# Side-chain replacements in an antibody Fv directed at TsaE

The target was TsaE from Bacteroidota, the ATPase subunit of the tRNA threonylcarbamoyltransferase complex. Its site comprised an exposed loop, the adjoining strand and a neighbouring helical surface, mixing hydrophobic and acidic residues. All structures and binding outcomes described here were predicted by computation, and none came from an assay.

Target sequence: MNFRAPDLPAMEEVAKQLIDLLPDDGIIVVEGEMGAGKTTLITQLCAALGVEDKVSSPTFSLVNEYRTSDDDLIFHFDLYRLEDPEEALDFGIEEYFDQGARCFIEWADRLGSYLPETHYVISIEDQEGTRSITFTKNQ

Starting Fv: VH: QVQLQQPGTELVNPGASLKMSCKTSGYIISLFSQHWVKQTPGQGLEWIGAILNLVDYLSYSQKFKGKATLTTDTSSSTAYMQLSSLTSEDSAVYYCARLDIQAFPYWGQGTSVTVSS VL: QIVLTQSPSSLAVSVGEKVTLSCKSSQSLYSEGYDGNHLAWYQQKSGRSPKLLLHWASTRGSGVPDRFTGSGSGTDFTLTISSVKAEDLAVYYCQQMIDDVVTFGGGTKLEIK

Here is the predicted structure of the unmutated complex.
Amino acid sequence: MNFRAPDLPAMEEVAKQLIDLLPDDGIIVVEGEMGAGKTTLITQLCAALGVEDKVSSPTFSLVNEYRTSDDDLIFHFDLYRLEDPEEALDFGIEEYFDQGARCFIEWADRLGSYLPETHYVISIEDQEGTRSITFTKNQ
Amino acid sequence: QVQLQQPGTELVNPGASLKMSCKTSGYIISLFSQHWVKQTPGQGLEWIGAILNLVDYLSYSQKFKGKATLTTDTSSSTAYMQLSSLTSEDSAVYYCARLDIQAFPYWGQGTSVTVSS
Amino acid sequence: QIVLTQSPSSLAVSVGEKVTLSCKSSQSLYSEGYDGNHLAWYQQKSGRSPKLLLHWASTRGSGVPDRFTGSGSGTDFTLTISSVKAEDLAVYYCQQMIDDVVTFGGGTKLEIK
């Protein structure tokens, strides 16, 4: 499925539609080039789920934890700094994937083959100020 | 539940070294940076340093370089800080804290260190 | 290194009064990439660990009452307590984290008359 967001109000509407397509838990890979709007989209997805915290890419950590208005957990990963995916697996990162929470993952390619095969992909591209957003399920 | 547990008190001799622990639960210690903070009466909070083990990252405040050494043991979910060459100026409460969202929402209860003369 | 200067160093107020605490940074804490200021506020009661009140200058942490609000940008930041309660007796600290280096302000001691 494809979406276009020329401004922030359009991004908010796309996020609401995406939440309706996503399950209550699982892995949501958000991919795009640096500056494409990955964190902005994650912010709008979290807002649609009732998160009141300021959503930002984790700084000086690999993950942030948010709570929805229904007291559900969301894990927001930024794996940009991850160099060795085997170390993340050895430390048990998959425990977060199995907790029954939504996991939004930026830079998920850093996990390589350790990324679970069942996940959703949201791709965002900046096309001269308009965001092109693509949603797919990876089987 | 995220919890950070520290021993309550340590009494040590001048010139000794002290390795104090911060036992964590409710999260994977290697995914969050572990921070240490010193508090002396009347001087407020002083950041000592941080460790993010999964990416081999260590950062120290300039004041504590050569004084503090930070490590983690992921198998026991425990962060450690070693203070060397203790003096009376090292008598303080030492906190461990977990970074999240550009801040410290989770703190240990603190270890009160007294360096007796 | 970034220096945070808090003022006043202490004050005493009555229950129900409005309190405004200042934190000034030697350098801008604004990040254009994140569109936010890297500043947090903490409350510390005697014998207790610090408690996060606000992060990103103005976002309340979990369970923090509405009477605590944060404002400011760049170098000048304010913590406001709209109607002080007896339980607000504490020292208040600001904290910054630019370039993965953390500093705290010197603190403001709030006393209740």
């Amino acid at each position: 499925m494809n979406f276009r967001a020329p401004d922030l109000p359009a991004m908010e509407e796309v996020a609401k539609q995406l939440i309706d397509l996503l399950p209550d838990d699982g892995i949501i890979v958000v991919e795009g080039e640096m500056g494409a709007g990955k964190t902005t989209l994650i912010t709008q997805l979290c807002a649609a789920l009732g998160v009141e915290d300021k959503v930002s890419s984790p700084t000086f950590s690999l993950v942030n934890e948010y709570r929805t208005s229904d007291d559900d957990l969301i894990f927001h990963f930024d794996l940009y700094r991850l160099e060795d995916p085997e170390e993340a697996l050895d430390f048990g990162i998959e425990e977060y994937f199995d907790q029954g929470a939504r996991c939004f993952i930026e830079w998920a390619d850093r996990l390589g083959s350790y990324l679970p095969e069942t996940h959703y992909v949201i791709s965002i591209e900046d096309q001269e100020g308009t965001r092109s957003i693509t949603f797919t399920k990876n089987q | 539940q995220v919890q950070l547990q520290q021993p309550g008190t340590e009494l040590v001799n001048p010139g000794a070294s002290l390795k104090m622990s911060c036992k964590t639960s409710g999260y994977i210690i290697s995914l969050f940076s572990q921070h240490w903070v010193k508090q002396t009466p009347g001087q407020g909070l002083e950041w000592i340093g941080a460790i993010l083990n999964l990416v081999d990252y260590l950062s120290y405040s300039q004041k504590f370089k050569g004084k503090a050494t930070l490590t983690t043991d992921t198998s026991s979910s425990t962060a450690y800080m070693q203070l060397s060459s203790l003096t009376s100026e090292d008598s303080a409460v030492y906190y461990c804290a977990r970074l999240d969202i550009q801040a410290f929402p989770y703190w240990g209860q603190g270890t009160s260190v007294t360096v007796s003369s | 290194q970034i220096v945070l200067t808090q003022s006043p160093s202490s004050l005493a107020v009555s229950v129900g009064e409005k309190v405004t605490l200042s934190c000034k940074s030697s350098q801008s804490l604004y990040s254009e990439g994140y569109d936010g200021n890297h500043l947090a506020w903490y409350q510390q009661k005697s014998g207790r660990s610090p408690k996060l009140l606000l992060h990103w200058a103005s976002t309340r942490g979990s369970g923090v009452p509405d009477r605590f609000t944060g404002s400011g940008s760049g170098t000048d930041f304010t913590l406001t307590i709209s109607s002080v309660k007896a339980e607000d007796l504490a020292v208040y600290y600001c904290q910054q984290m630019i370039d993965d280096v953390v500093t705290f302000g010197g603190g403001t001691k709030l006393e209740i008359k």

Binder residues carry the prefix H: (heavy) or L: (light), and target residues carry none. Numbering is sequential along each chain. Each mutant was compared with the baseline, the best design up to that point.

## 1. Position H:101

The first replacement was I to Q at position H:101, where isoleucine lay against Y66 and hydrogen-bonded through its backbone to N64. The mutant probably bound less strongly, according to the prediction. It could not be placed reliably on the target, leaving the cause unresolved.

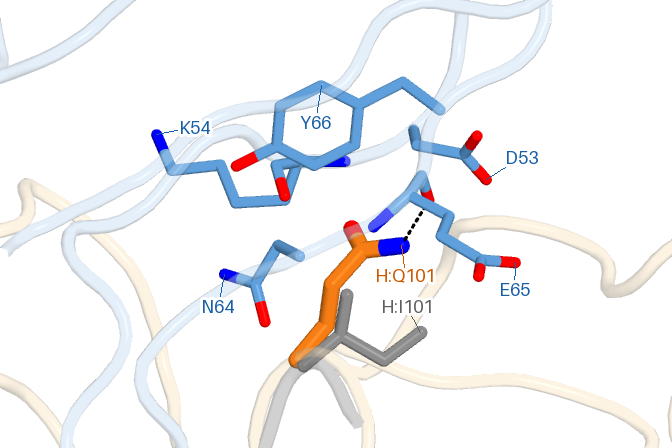
I (gray) to Q (orange) at position H:101, with target residues including N64 and Y66 in blue. Each close-up shows one of several predicted models, with close polar atoms joined by dashes; only those that persist from model to model count as bonds in the text.

## 2. Positions H:32 and L:34

F to D at position H:32 accompanied Y to F at position L:34. The original rings touched V63 and E65, and S57, respectively. Predicted binding suffered. No dependable complex emerged; repulsion between the aspartate and E65 was plausible, but neither replacement was tested alone.

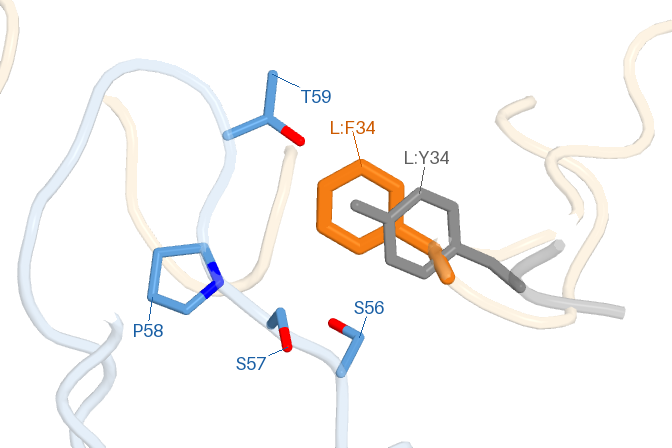
Y to F at position L:34, near S56, S57 and T59.

## 3. Position H:32

F to P at position H:32 removed the ring lying against V63 and E65. Recognition of the target was expected to deteriorate. The binding geometry was uncertain, although proline may have distorted the first heavy-chain loop.

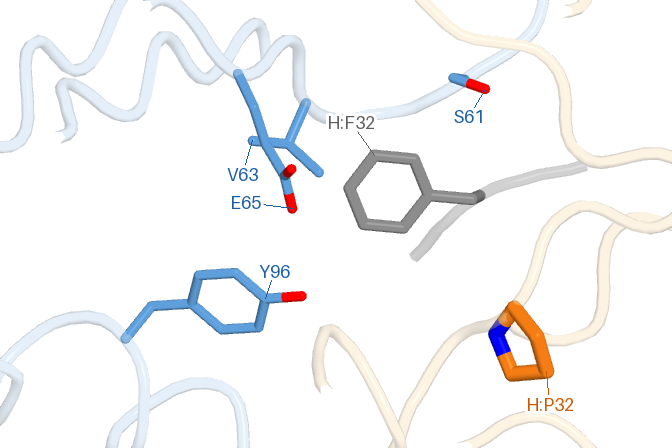
F to P at position H:32, laid onto the earlier pose beside V63 and E65.

## 4. Position H:100

D to N at position H:100 altered an aspartate that hydrogen-bonded to the E65 backbone while sitting near its carboxylate. The computed outcome was a large gain, and this mutant became the baseline. Asparagine kept the bond and rested against E65, while H:I101 gained contact with D53. The amide probably relieved charge repulsion while preserving the residue's shape.

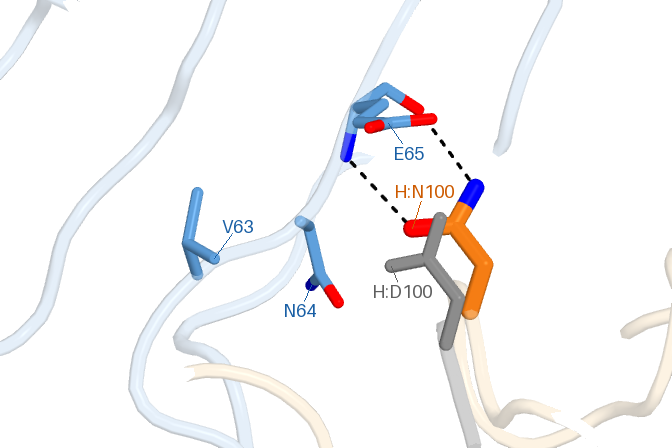
D to N at position H:100, beside N64 and E65.

## 5. Positions H:54 and H:58

L to I was introduced at positions H:54 and H:58. The former touched L62, L82, E87, A88 and F91; the latter had no stable contact. The mutant was predicted to bind more strongly, and both replacements were retained. H:I54 kept all those partners except E87, H:I58 remained unengaged, and H:L31 lost its packing against L62. These contacts did not explain the gain.

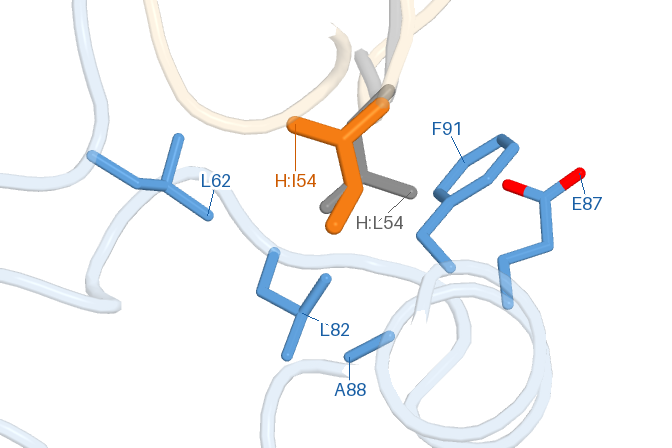
L to I at position H:54, among L62, L82, A88 and F91.

## 6. Positions H:33 and H:98

S to I at position H:33 was combined with R to N at position H:98. The serine hydrogen-bonded to F60 and S61, and the arginine formed a salt bridge with E65. Modelled binding suffered severely. Isoleucine touched F60 and S61 without either bond, and asparagine made no lasting contact. Both polar losses could have contributed.

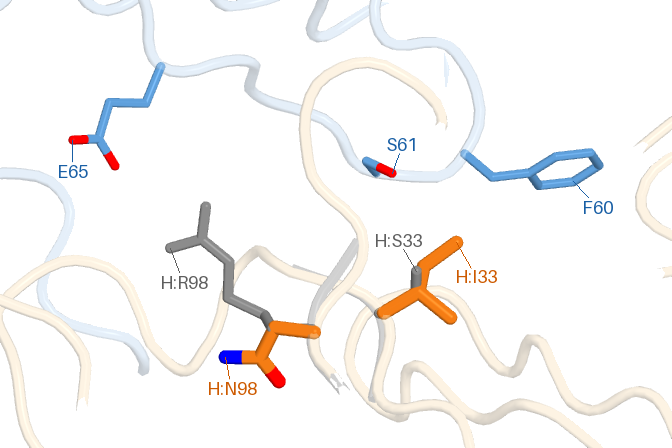
S to I at position H:33 and R to N at position H:98, with F60, S61 and E65.

## 7. Positions H:32 and H:53

F to V at position H:32 came with N to S at position H:53. The phenylalanine contacted V63 and E65, whereas the asparagine only grazed F91. Recognition was expected to continue essentially unaltered, and the baseline stood. Valine touched S61, serine still grazed F91, and H:S33 gained a backbone bond to F60, perhaps offsetting the missing ring.

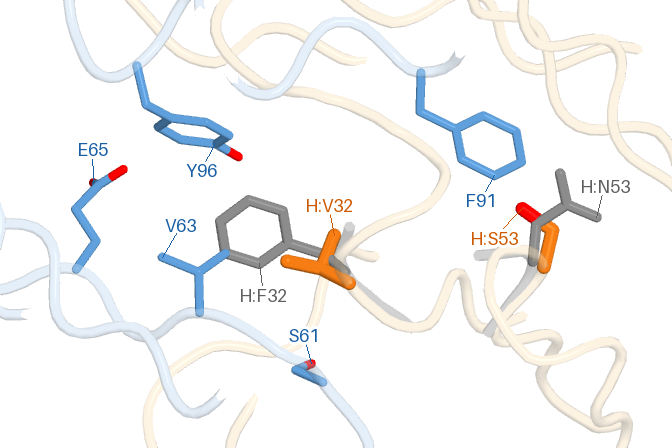
F to V at position H:32 and N to S at position H:53, with S61, V63 and F91.

## 8. Position H:101

I to Q at position H:101 was repeated on the current baseline, where isoleucine touched D53, N64 and Y66. The predicted outcome was a loss. Glutamine kept those neighbours and bonded to D53 and the E65 backbone, but the backbone bond to N64 disappeared. The new bonds may not have repaid the cost of burying an amide.

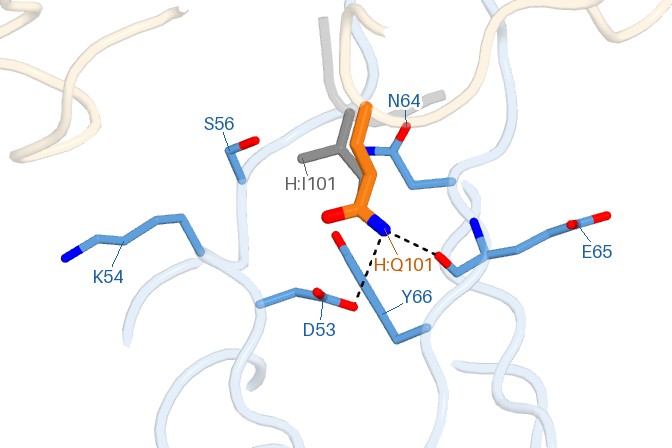
I to Q at position H:101, with D53, N64, E65 and Y66.

## 9. Positions H:31 and H:100

L to Y at position H:31 was paired with N to H at position H:100. The leucine bonded backbone to backbone with L62 and touched V63, I93 and Y96; the asparagine engaged E65. The mutant was computed to bind less strongly. Tyrosine added bonds to the A88 and I93 backbones, but histidine lost packing against E65, and H:I28 and H:I101 lost backbone bonds. The larger rings may have displaced their neighbours.

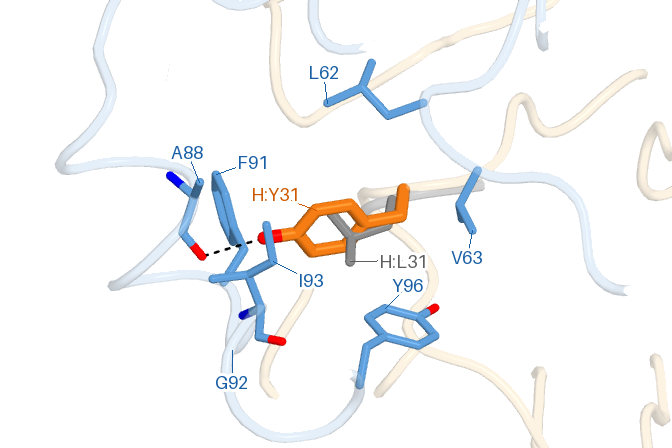
L to Y at position H:31, among L62, A88, I93 and Y96.

## 10. Positions H:33 and H:53

This mutant carried S to T at position H:33 and N to G at position H:53. The serine bonded to F60 and S61, while the asparagine brushed F91. Predicted binding suffered. Glycine remained marginal, threonine lacked the F60 bond, and H:L52 and H:S59 lost contact with F60. Looser packing around that ring was a possible cause.

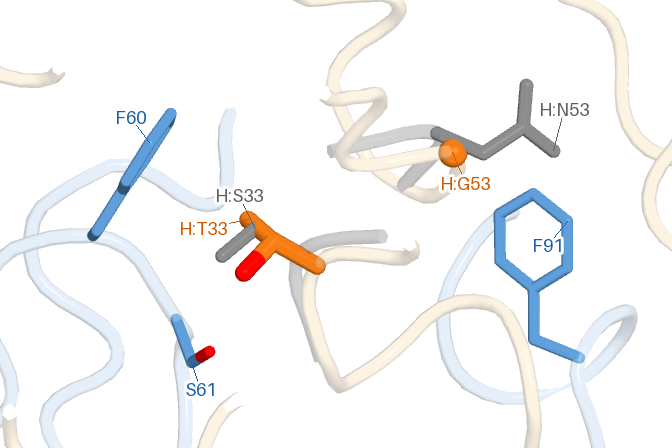
S to T at position H:33 and N to G at position H:53, with F60, S61 and F91.

## 11. Position H:100

N to K at position H:100 replaced the amide that lay against E65 and bonded to its backbone. Recognition was expected to deteriorate sharply. Lysine kept the bond and formed a salt bridge with D53, but packing was lost between H:F32 and E65 and between H:I101 and N64. A compact fit apparently mattered more than complementary charge.

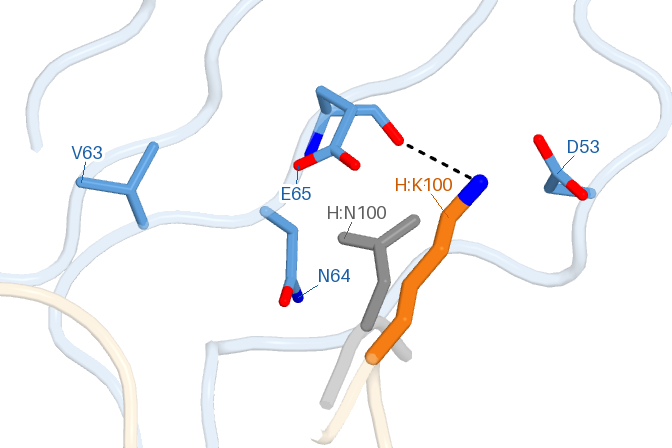
N to K at position H:100, with D53, N64 and E65.

## 12. Positions H:28 and H:106

I to V at position H:28 accompanied Y to R at position H:106. The isoleucine contacted F91, E95 and Y96, and the tyrosine scarcely reached E65. The modelled outcome was a gain, and both replacements entered the baseline. Valine exchanged F91 for G92 and kept its backbone bond to Y96. Arginine made no persistent contact, although its charge may have suited the acidic surface. Their contributions could not be separated.

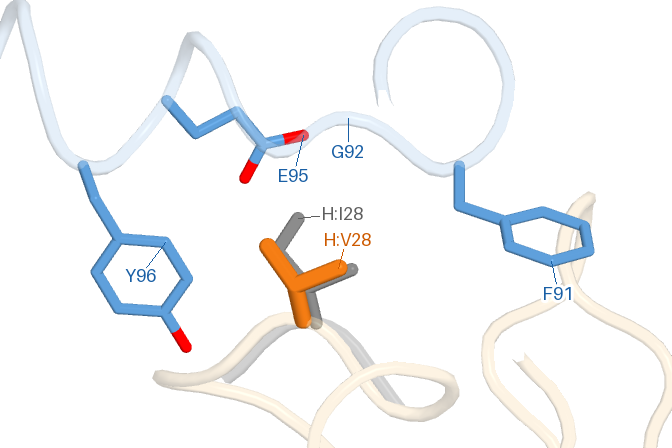
I to V at position H:28, with F91, G92, E95 and Y96.

## 13. Positions H:54 and H:100

I to L at position H:54, in the patch around L82 and F91, was combined with N to H at position H:100, against E65. The mutant was predicted to bind far less strongly. Leucine kept the same partners, and histidine retained the E65 bond while adding N64, so the contacts offered little explanation. Histidine had also featured in mutant 9, consistent with a poor fit.

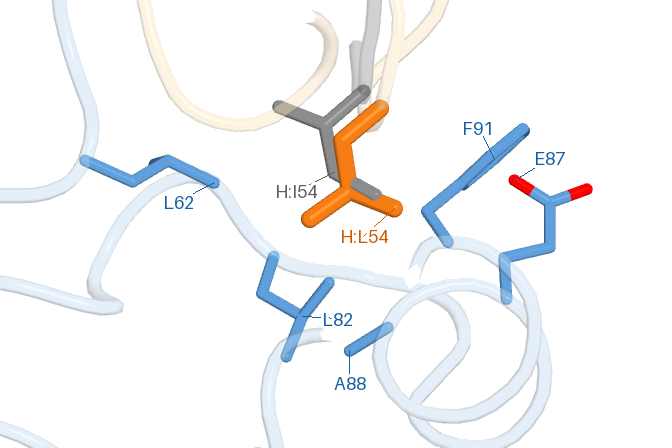
I to L at position H:54, among L62, L82, A88 and F91.

## 14. Positions H:27 and H:59

Y to W at position H:27 came with S to N at position H:59. The tyrosine skimmed Y96, and the serine rested against F60. Computed binding suffered. Tryptophan remained peripheral, while asparagine hardly reached F60, suggesting that the ring was less well enclosed.

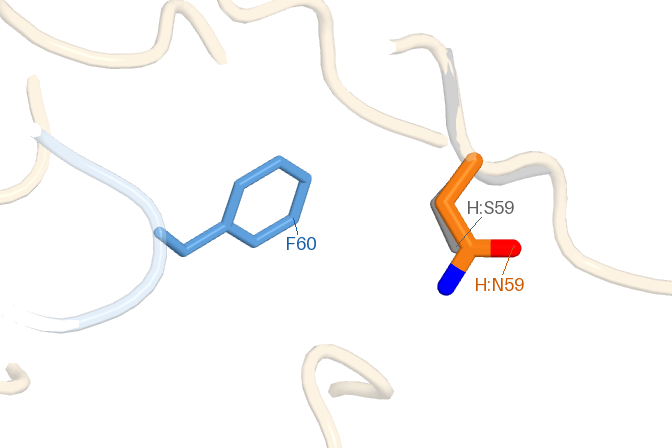
S to N at position H:59, beside F60.

## 15. Positions H:52 and L:100

L to Y at position H:52 was paired with D to K at position L:100. Both original residues touched F60, and the leucine also met S61. Recognition was expected to deteriorate greatly. Both new residues reached F60, but H:S33 lost its hold on it and H:L31 lost its bond to L62. Tyrosine may have crowded the pocket, or lysine may have repelled R81.

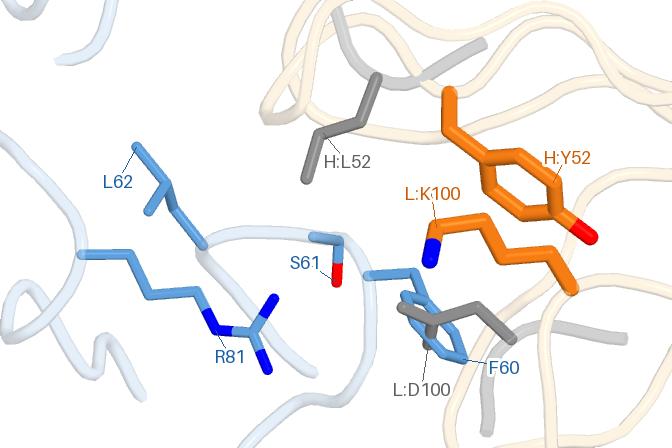
L to Y at position H:52 and D to K at position L:100, with F60, L62 and R81.

## 16. Position H:33

S to T at position H:33 was made alone, where serine lay against F60 and bonded to F60 and S61. The predicted outcome was a large loss. Threonine kept both bonds and added another to S61, yet it no longer packed against F60, nor did H:A50 or H:S59. As in mutants 6 and 10, a branched side chain probably disturbed the pocket.

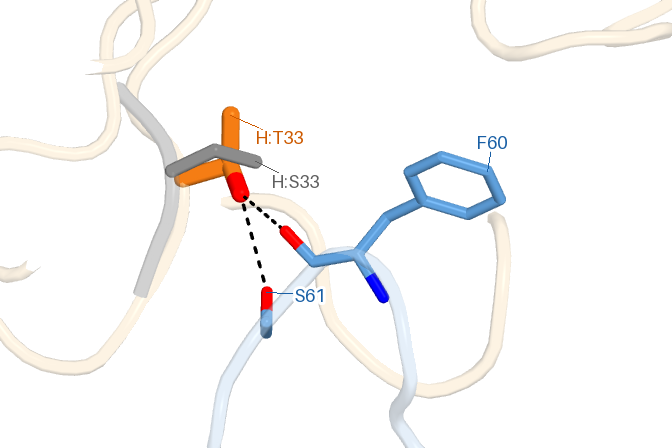
S to T at position H:33, with F60 and S61.

## The resulting design and the target's preferences

The best design was mutant 12, predicted to bind far better than the starting Fv. It carried I to V at position H:28, L to I at positions H:54 and H:58, D to N at position H:100, and Y to R at position H:106.

Final Fv: VH: QVQLQQPGTELVNPGASLKMSCKTSGYVISLFSQHWVKQTPGQGLEWIGAILNIVDYISYSQKFKGKATLTTDTSSSTAYMQLSSLTSEDSAVYYCARLNIQAFPRWGQGTSVTVSS VL: QIVLTQSPSSLAVSVGEKVTLSCKSSQSLYSEGYDGNHLAWYQQKSGRSPKLLLHWASTRGSGVPDRFTGSGSGTDFTLTISSVKAEDLAVYYCQQMIDDVVTFGGGTKLEIK

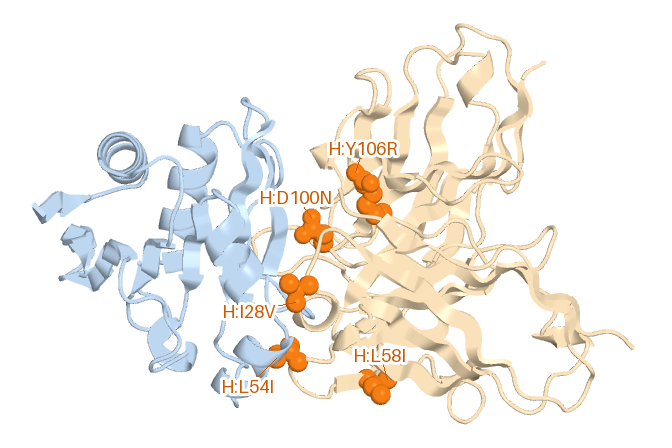
The final complex, with the target pale blue, the binder pale orange and the replaced side chains as orange spheres.

The predictions favoured a close enclosure of F60, with serine at H:33 and a lining that included H:H35, H:A50, H:L52, H:Y57, H:S59, H:L99 and L:M97. Along the strand, they favoured a compact neutral amide at H:100, the clearest single improvement, and hydrophobic isoleucine at H:101, while H:R98 paired with E65. Aliphatic residues at H:28, H:31 and H:54 covered the surface around F91 and Y96, although their individual effects were not isolated.

The predictions disfavoured branching at H:33, charge or bulk at H:100, glutamine at H:101 and proline at H:32. Tyrosine at H:31 or H:52 also fared poorly, but was tested only in combination. Preserving existing packing and backbone bonds generally served modelled binding better than adding hydrogen bonds or salt bridges.